Shaping a minibinder against a carboxymuconolactone decarboxylase family protein

An arginine stands on one of the target's helices, with a nonpolar patch of leucines and phenylalanine on one side and polar residues on the other. The target is a carboxymuconolactone decarboxylase family protein from Bacillaceae, and the binder has 93 residues. Every structure and outcome here is computed, and none comes from an experiment.

Target sequence: MSTYQEVRRNLGEALKKAPKPFRKYRNFADEVWTGGSLDPKTKEIIAVAVTHVTKCSYCVDYHTKKAKEAGASVEELVEAAVLSASIQANPLLDDEENSRVFSSKSAGEFFTYPITEDCFHLDRKTKILIGLSISYALNNRYSISLFREQAVIQSINEEEIKETSSIASALLAGAAIRHIDEVLLAYGE

Starting binder: MKELKKILKKGKGKSKKEQAKALREQLKYANENEPDFEDQAKVIKDFIKDNQGVDYDVEDVLLYLMMYMFNLIGQDDFVDFVVNGKGPEEKLQ

Predicted structure:
């Protein structure tokens, strides 16, 4: 069965059961991807990084293609993914030594990746925006605070910071919503 | 239904940029006011015919609208379909 025919079947069942919730999500998500001050390339690079938190294979594929269309290089996207991994791999972001995710000098006991330095393919601002969005997706209040401090240092404005939280929210919700057809199948019409 | 048509009239016979603007406005209105999906699809079908000369089956327009609603594609992907004829199937390959 093609993806097109599978989508048609699943959408038909979902619309019969609960059309209003889909409109609520749609209204929120549309503003995330089409509005705001961050350019589309930056938004999609952040999105690719966050999809490595949600681990939604469909979302990884979708946002990688959108990022490529917006001009992102594979090198930028690989770096975004590795940055996402480094933030997830540091379980102790609650003191200065464990916050080495900002430093290139030492890996210590945990995988870390340089954020506050220009390196490789992503600039410092983009890496901080990624870090914020990942921190929101992980619901880690301490790392949110750390990345907000770095955002202030880099003169990232409040609108851009708010956009990182909205991107994280849209991707978390989107990944969860991708499972609705499993609900319909299990319910057994 | 009258409001769905009224909003899209702003883009009828206009540039692709103006067509996209009108459609995004209609999609926002529809997401807030929750009109019937088939009614919305019929209005969009007529809009495509008026601007592109392509007379899609309403069921096909409804499918693409549902793909957008179910988050298989984004708003920009649906707008691309309506304005430029780029179907979601090409983006899923």
């Amino acid at each position: 069965m093609s993806t097109y025919q599978e989508v048609r079947r699943n959408l038909g069942e979902a619309l019969k059961k609960a059309p209003k919730p889909f409109r609520k999500y749609r209204n929120f998500a549309d503003e995330v991807w089409t509005g705001g001050s961050l350019d589309p390339k930056t938004k999609e690079i952040i999105a690719v990084a966050v999809t490595h938190v949600t681990k939604c294979s469909y979302c990884v594929d979708y946002h990688t293609k959108k990022a490529k269309e917006a001009g992102a290089s594979v090198e930028e996207l690989v770096e975004a993914a590795v940055l996402s991994a480094s933030i997830q791999a540091n379980p102790l972001l609650d003191d200065e030594e464990n916050s080495r995710v900002f430093s290139s000098k030492s890996a210590g006991e945990f995988f870390t990746y340089p954020i506050t330095e220009d390196c490789f393919h992503l600039d410092r601002k983009t890496k901080i925006l990624i870090g914020l969005s990942i921190s929101y997706a992980l619901n880690n209040r301490y790392s949110i605070s750390l990345f907000r401090e770095q955002a202030v240092i880099q003169s990232i404005n409040e609108e851009e910071i708010k956009e990182t939280s909205s991107i994280a929210s849209a991707l978390l919700a989107g990944a969860a919503i991708r499972h609705i057809d499993e609900v319909l199948l299990a319910y057994g019409e | 239904m009258k409001e769905l048509k009224k909003i899209l009239k702003k883009g009828k016979g206009k540039s692709k940029k103006e067509q996209a603007k009108a459609l995004r406005e209609q999609l926002k209105y529809a997401n807030e006011n929750e009109p019937d999906f088939e009614d919305q699809a019929k209005v969009i079908k007529d809009f495509i015919k008026d601007n592109q000369g392509v007379d899609y089956d309403v069921e096909d327009v409804l499918l693409y609208l549902m793909m957008y609603m179910f988050n298989l594609i984004g708003q920009d992907d649906f707008v691309d379909f309506v304005v430029n004829g780029k179907g979601p199937e090409e983006k899923l390959q």

That arginine is the target's Arg23, and the patch includes Leu11, Leu15 and Phe22. Each step makes two changes to the binder and is compared with the best design so far, which is replaced only when a variant ranks higher.

What happens with aspartate in place of Asn31 and leucine in place of Met66? The pair is predicted to weaken binding. In the binder's second helix, Asn31 hydrogen-bonds to the target's Arg23 and Asp30, while Met66 in the fourth touches the target's Leu15. The variant has no reliable placement, but a negative charge beside Asp30 is a plausible problem.

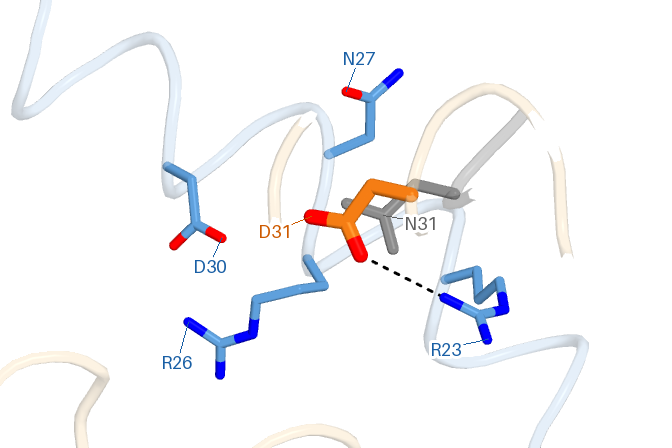
Aspartate in place of Asn31 near the target's Arg23 and Asp30, with the old side chain gray, the new one orange and target residues blue. Here and below, any dashes link polar atoms that lie close in one sampled model; the description keeps to bonds found in a majority of the models.

How about aspartate in place of Phe37 and tyrosine in place of Asn71? This variant ranks far lower and cannot be positioned with confidence. Phe37, in the third helix, lies against the target's Leu15, Pro19 and Arg23, a largely nonpolar spot that should suit a carboxylate poorly. Tyrosine may also be too bulky for the loop position where Asn71 hydrogen-bonds to the target's Tyr25 and Arg26.

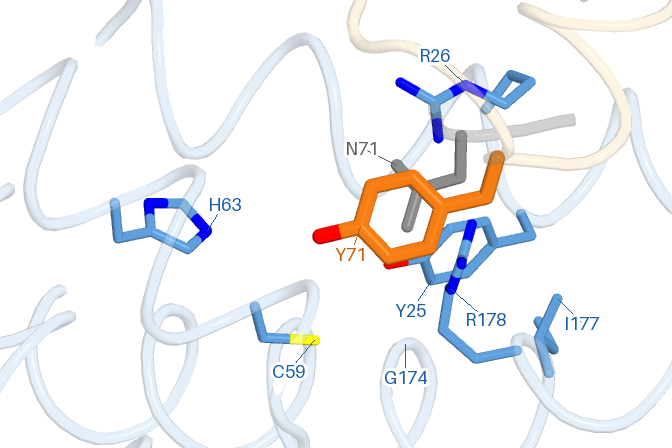
Tyrosine in place of Asn71, with the target's Tyr25, Arg26 and Ile177.

What do glutamate in place of Lys9 and glutamine in place of Met66 do? They are predicted to be beneficial, and both are carried forward. Position 9, in the first helix, makes no lasting target contact either way, and Gln66 touches the target's Leu15 as methionine does. The contacts do not explain the gain.

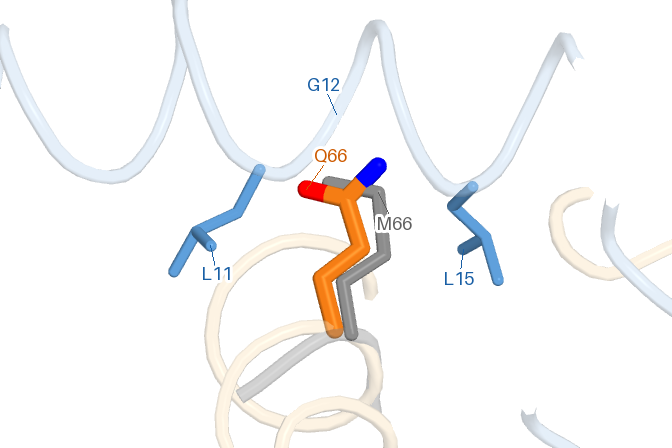
Glutamine in place of Met66, beside the target's Leu11 and Leu15.

How does the design fare with tyrosine in place of Phe37 and histidine in place of Tyr68? It ranks much lower. Tyr37 keeps the ring's contacts and adds hydrogen bonds to the target's Arg23 and the backbone of Pro19. His68, in the fourth helix, still holds the target's Arg26 but loses tyrosine's packing and hydrogen bond with Asp30, probably through its shorter reach. The binder's Asn31 also lets go of its bond to Arg23.

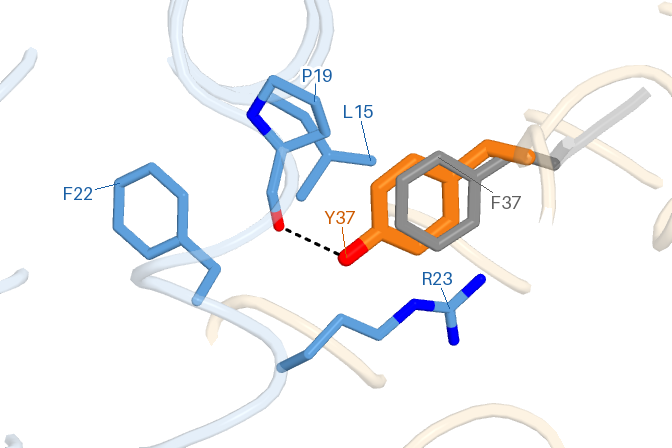
Tyrosine in place of Phe37, with the target's Leu15, Pro19 and Arg23.

What follows from leucine in place of Phe70 and threonine in place of Asp77? The step is predicted to be neutral and is not kept. At the end of the fourth helix, Leu70 stays on the target's Leu11 and Phe22 and trades Leu15 for Ile180. Thr77, in the fifth, exchanges aspartate's bonds to the target's Tyr62 and Lys66 for a hydrogen bond to Tyr58. Gains and losses may roughly cancel.

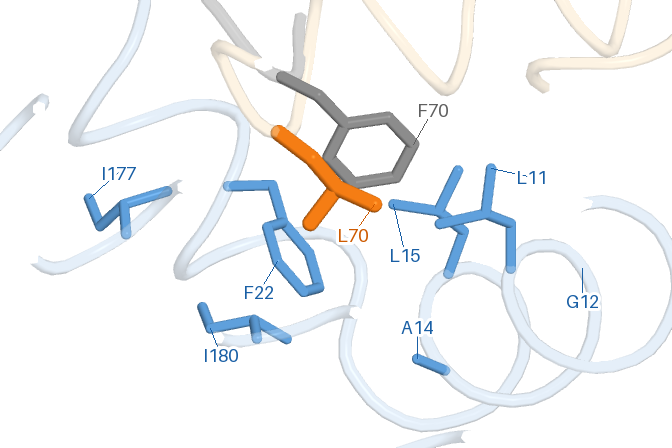
Leucine in place of Phe70, among the target's Leu11, Leu15, Phe22 and Ile180.

What is the effect of aspartate in place of Glu59 and phenylalanine in place of Met69? Binding is predicted to weaken. In the fourth helix, position 59 gives up only a glancing contact with the target's Arg8. Phe69 stays against the target's Arg23 and Arg26 but misses Phe22, suggesting that flexible methionine fits here better than a rigid ring.

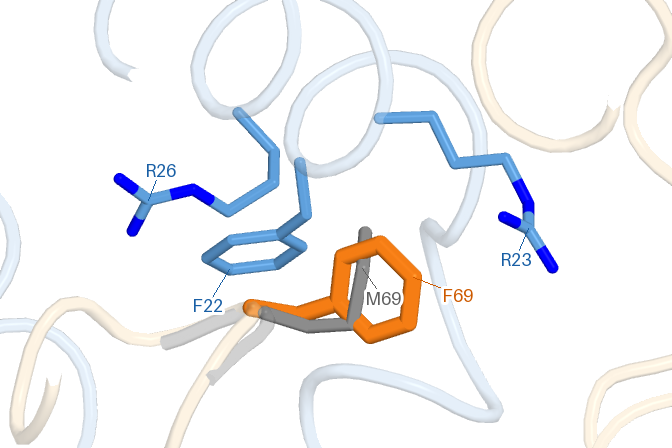
Phenylalanine in place of Met69, near the target's Phe22, Arg23 and Arg26.

Where do alanine in place of Asn31 and tyrosine in place of Phe37 leave the design? It ranks far lower, without a dependable pose. Alanine cannot make asparagine's side-chain hydrogen bonds to the target's Arg23 and Asp30. Yet Tyr37 now appears in two large losses, so its hydroxyl may share the blame.

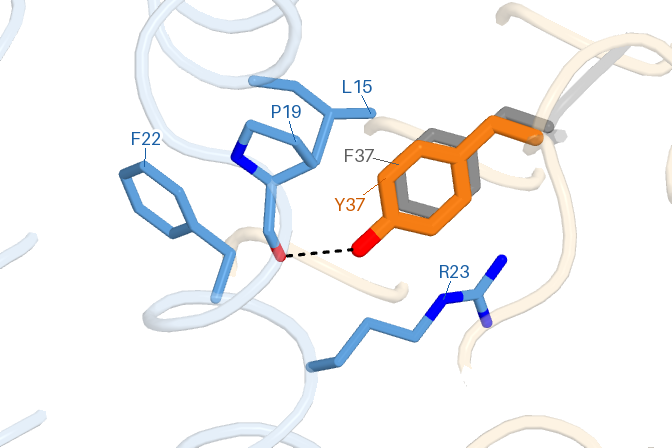
Tyrosine in place of Phe37, alongside the target's Pro19, Phe22 and Arg23.

What comes of aspartate in place of Glu34 and asparagine in place of Gln93? The pair is predicted to strengthen binding and joins the best design so far. In the loop after the second helix, the shorter acid moves its salt bridge from the target's Lys20 to Arg23 and adds packing against Pro19. The binder's last residue loses a backbone hydrogen bond to the target's Lys65 and just grazes Tyr4. The new bridge is the likelier cause, though neither change is tested alone.

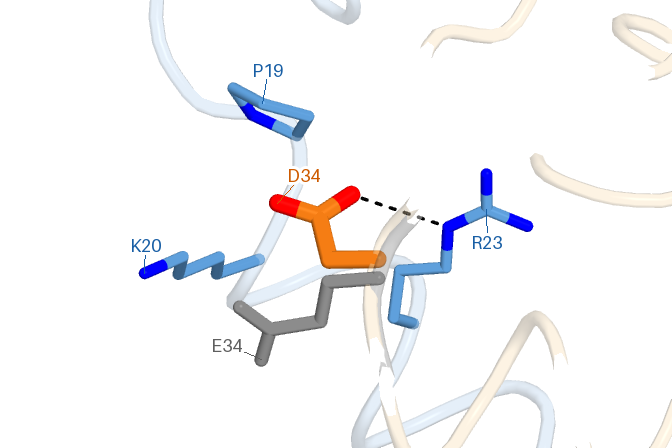
Aspartate in place of Glu34, with the target's Pro19, Lys20 and Arg23.

What about tyrosine in place of Gln40 and histidine in place of Gln75? They are predicted to be strongly deleterious, and the binder's placement becomes uncertain. Gln40, in the third helix, hydrogen-bonds to the target's Arg23, and Gln75, in the fifth, to Asp30. Stiff rings may be unable to reproduce the geometry of these flexible amides.

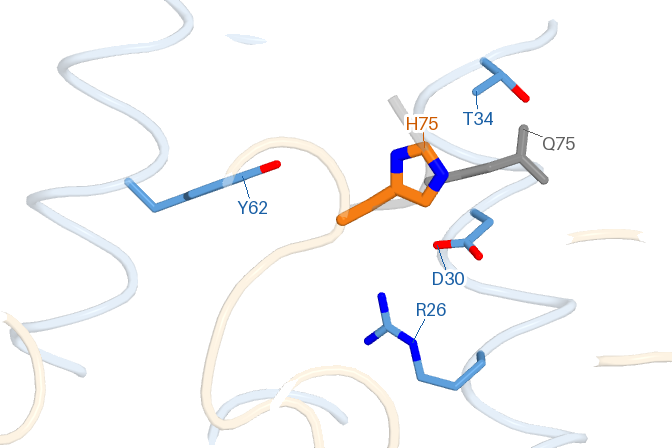
Histidine in place of Gln75, near the target's Arg26, Asp30 and Thr34.

How do valine in place of Phe70 and phenylalanine in place of Lys91 compare? The variant ranks higher and becomes the best design so far. Val70 keeps the target's Leu11 and Phe22 and trades Ile177 for Leu15, while the binder's Leu72 gains contact with the target's Arg8. Position 91 goes from brushing the target's Lys65 to no stable contact. A compact side chain at 70 may seat the helix better, although removing a positive charge near the target's lysines could also help.

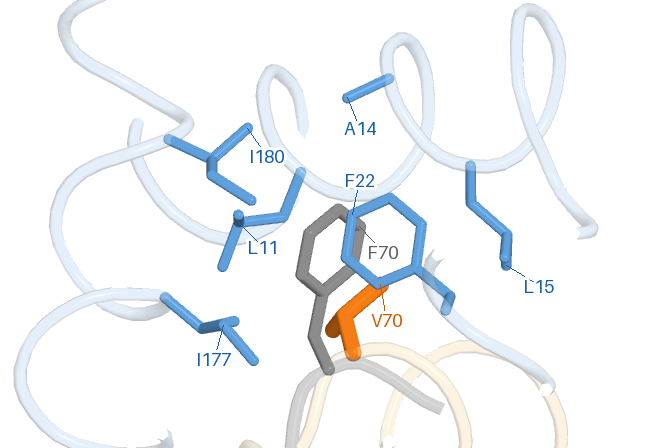
Valine in place of Phe70, among the target's Leu11, Leu15, Phe22 and Ile177.

What happens with valine in place of Ala30 and leucine in place of Asn71? Predicted binding weakens greatly. Position 30, in the second helix, only skims the target's Arg23 either way. Leu71 keeps the target's Tyr25 and gains Ile177 but cannot hydrogen-bond to Arg26, and the binder's Lys28 loses its salt bridge with the target's Glu31. Extra nonpolar contact seems a poor substitute for these polar links.

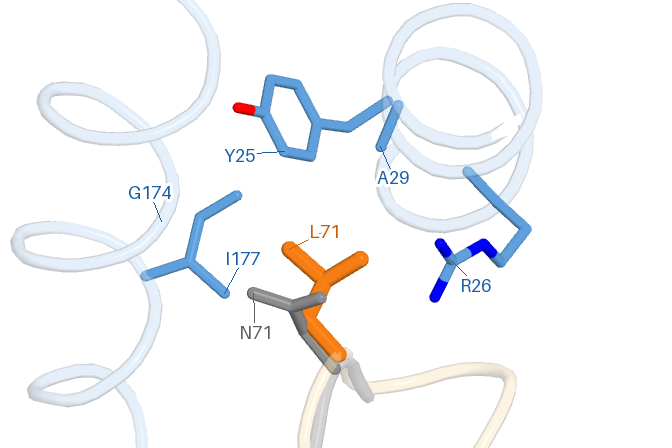
Leucine in place of Asn71, with the target's Tyr25, Arg26 and Ile177.

What do asparagine in place of Gln40 and alanine in place of Val70 bring? The design ranks much lower. Asn40 no longer reaches the target's Arg23, and Ala70 retains Leu11 but loses Leu15 and Phe22. Both side chains appear too short for their partners.

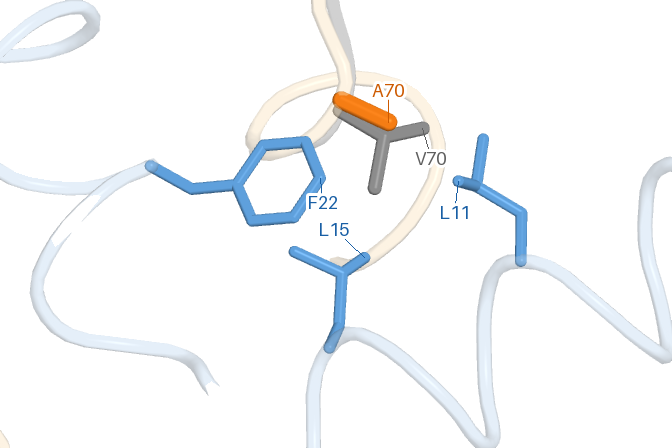
Alanine in place of Val70, facing the target's Leu11, Leu15 and Phe22.

How does the binder take leucine in place of Glu32 and tryptophan in place of Gly74? The step is predicted to be highly deleterious and yields no trustworthy pose. Glu32, in the second helix, hardly meets the target's Asn27, whereas the backbone of loop residue Gly74 hydrogen-bonds to the target's Tyr62. That close approach probably leaves no room for an indole ring.

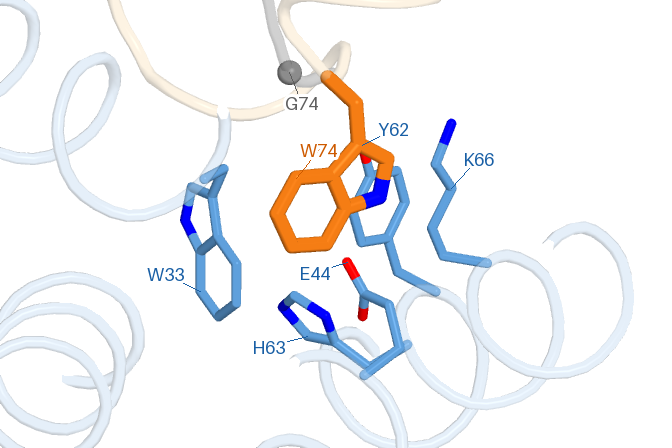
Tryptophan in place of Gly74, overlaid on the earlier design's pose near the target's Trp33, Tyr62 and Lys66.

What results from aspartate in place of Asn31 and serine in place of Gln75? The variant ranks lower. Asp31 forms a salt bridge with the target's Arg23 but loses the hydrogen bond to Asp30, and little Ser75 gives up its own bond to Asp30. Both variants with Asp31 fall back, which suggests that a neutral amide, able to donate and accept hydrogen bonds, sits better between opposite charges.

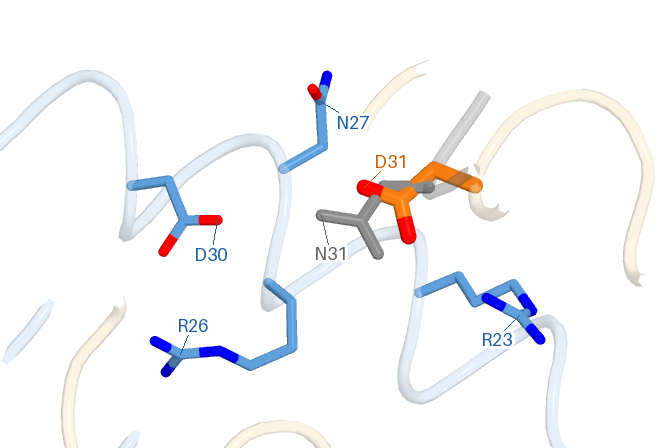
Aspartate in place of Asn31, with the target's Arg23, Arg26, Asn27 and Asp30.

What is the outcome with glutamine in place of Met69 and methionine in place of Gln75? Binding is predicted to be much weaker. Gln69 gains a hydrogen bond to the target's Arg26 but leaves Phe22 and Arg23, while Met75 touches the target's Asp30 without hydrogen-bonding to it. The whole binder shifts, perhaps because each position now has the opposite polarity to what its surroundings favor.

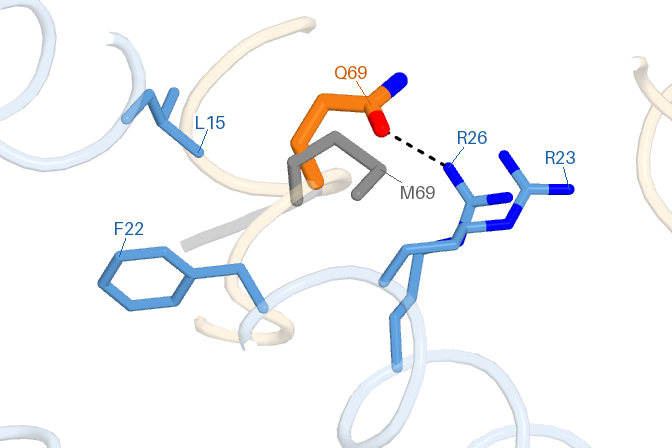
Glutamine in place of Met69, near the target's Leu15, Phe22, Arg23 and Arg26.

How do glutamine in place of Ala30 and glycine in place of Val70 fare? They are predicted to be deleterious. Both gain backbone hydrogen bonds, Gln30 to the target's Arg23 and Gly70 to Arg178. However, glycine abandons the nonpolar patch, and the binder's Asn31 and Gln40 lose their bonds to Arg23. Valine seems to be near the smallest useful size here.

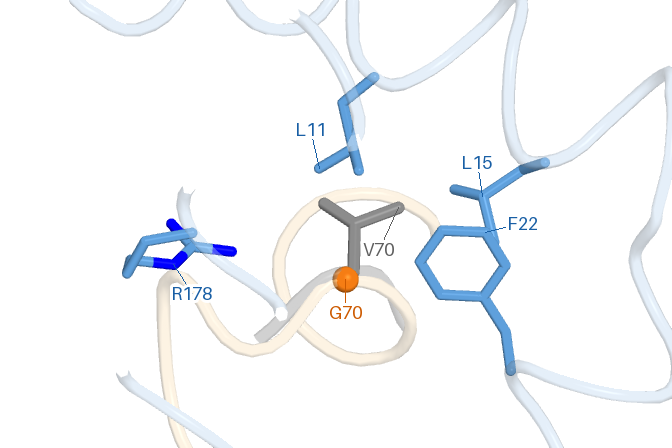
Glycine in place of Val70, with the target's Leu11, Leu15, Phe22 and Arg178.

What about arginine in place of Glu32 and phenylalanine in place of Tyr68? The design ranks far lower, and its pose is unresolved. Phenylalanine lacks the hydroxyl for bonding to the target's Asp30, echoing the loss with histidine. The charge reversal at 32, near the target's arginines, may contribute too.

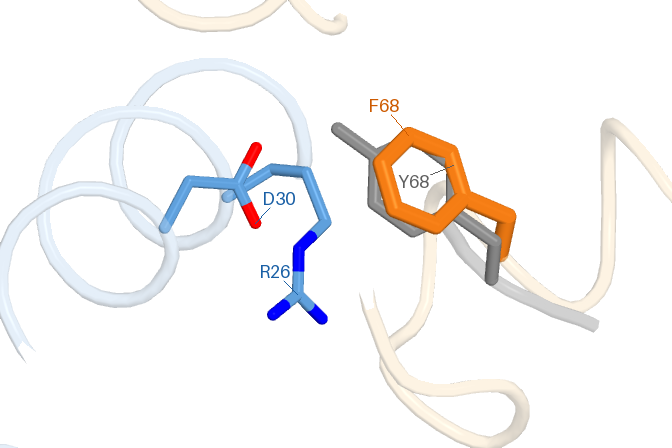
Phenylalanine in place of Tyr68, overlaid on the earlier design's pose beside the target's Arg26 and Asp30.

What happens with valine in place of Asn31 and proline in place of Gln40? They are predicted to weaken binding sharply, leaving no credible placement. Neither side chain can hydrogen-bond to the target's Arg23 as the amides do, and proline may also distort the third helix.

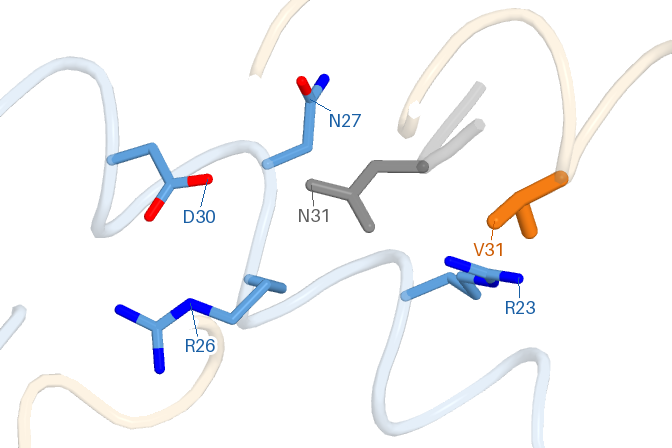
Valine in place of Asn31, overlaid on the earlier design's pose near the target's Arg23 and Asp30.

The best design overall ranks far higher than the start and has a confidently predicted interface. It carries Glu9, Asp34, Gln66, Val70, Phe91 and Asn93.

Final binder: MKELKKILEKGKGKSKKEQAKALREQLKYANENDPDFEDQAKVIKDFIKDNQGVDYDVEDVLLYLQMYMVNLIGQDDFVDFVVNGKGPEEFLN

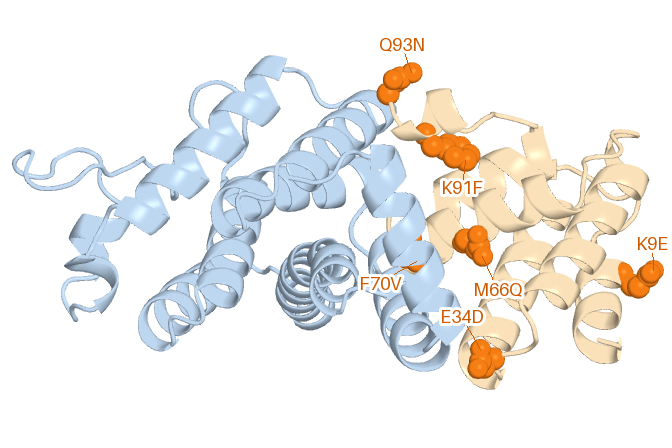
The final complex, with the target pale blue, the binder pale orange and side chains that differ from the start as orange spheres.

Since the changes come in pairs, the lessons for single positions are inferences. The predictions favor surrounding the target's Arg23 with a short acid at binder position 34, amides at 31 and 40, and a plain phenyl ring at 37. The target's Asp30 is best met by neutral hydrogen-bond donors, namely the binder's Asn31, Tyr68 and Gln75, and the target's Arg26 by the binder's Asn71. On the nonpolar patch, the predictions favor flexible methionine at 69 and compact valine at 70, with glycine kept at 74 beside the target's Tyr62. They disfavor an acid at 31, stripping or shortening the polar partners of Arg23 and Asp30, going smaller than valine at 70, and adding bulky rings at 71 or 74.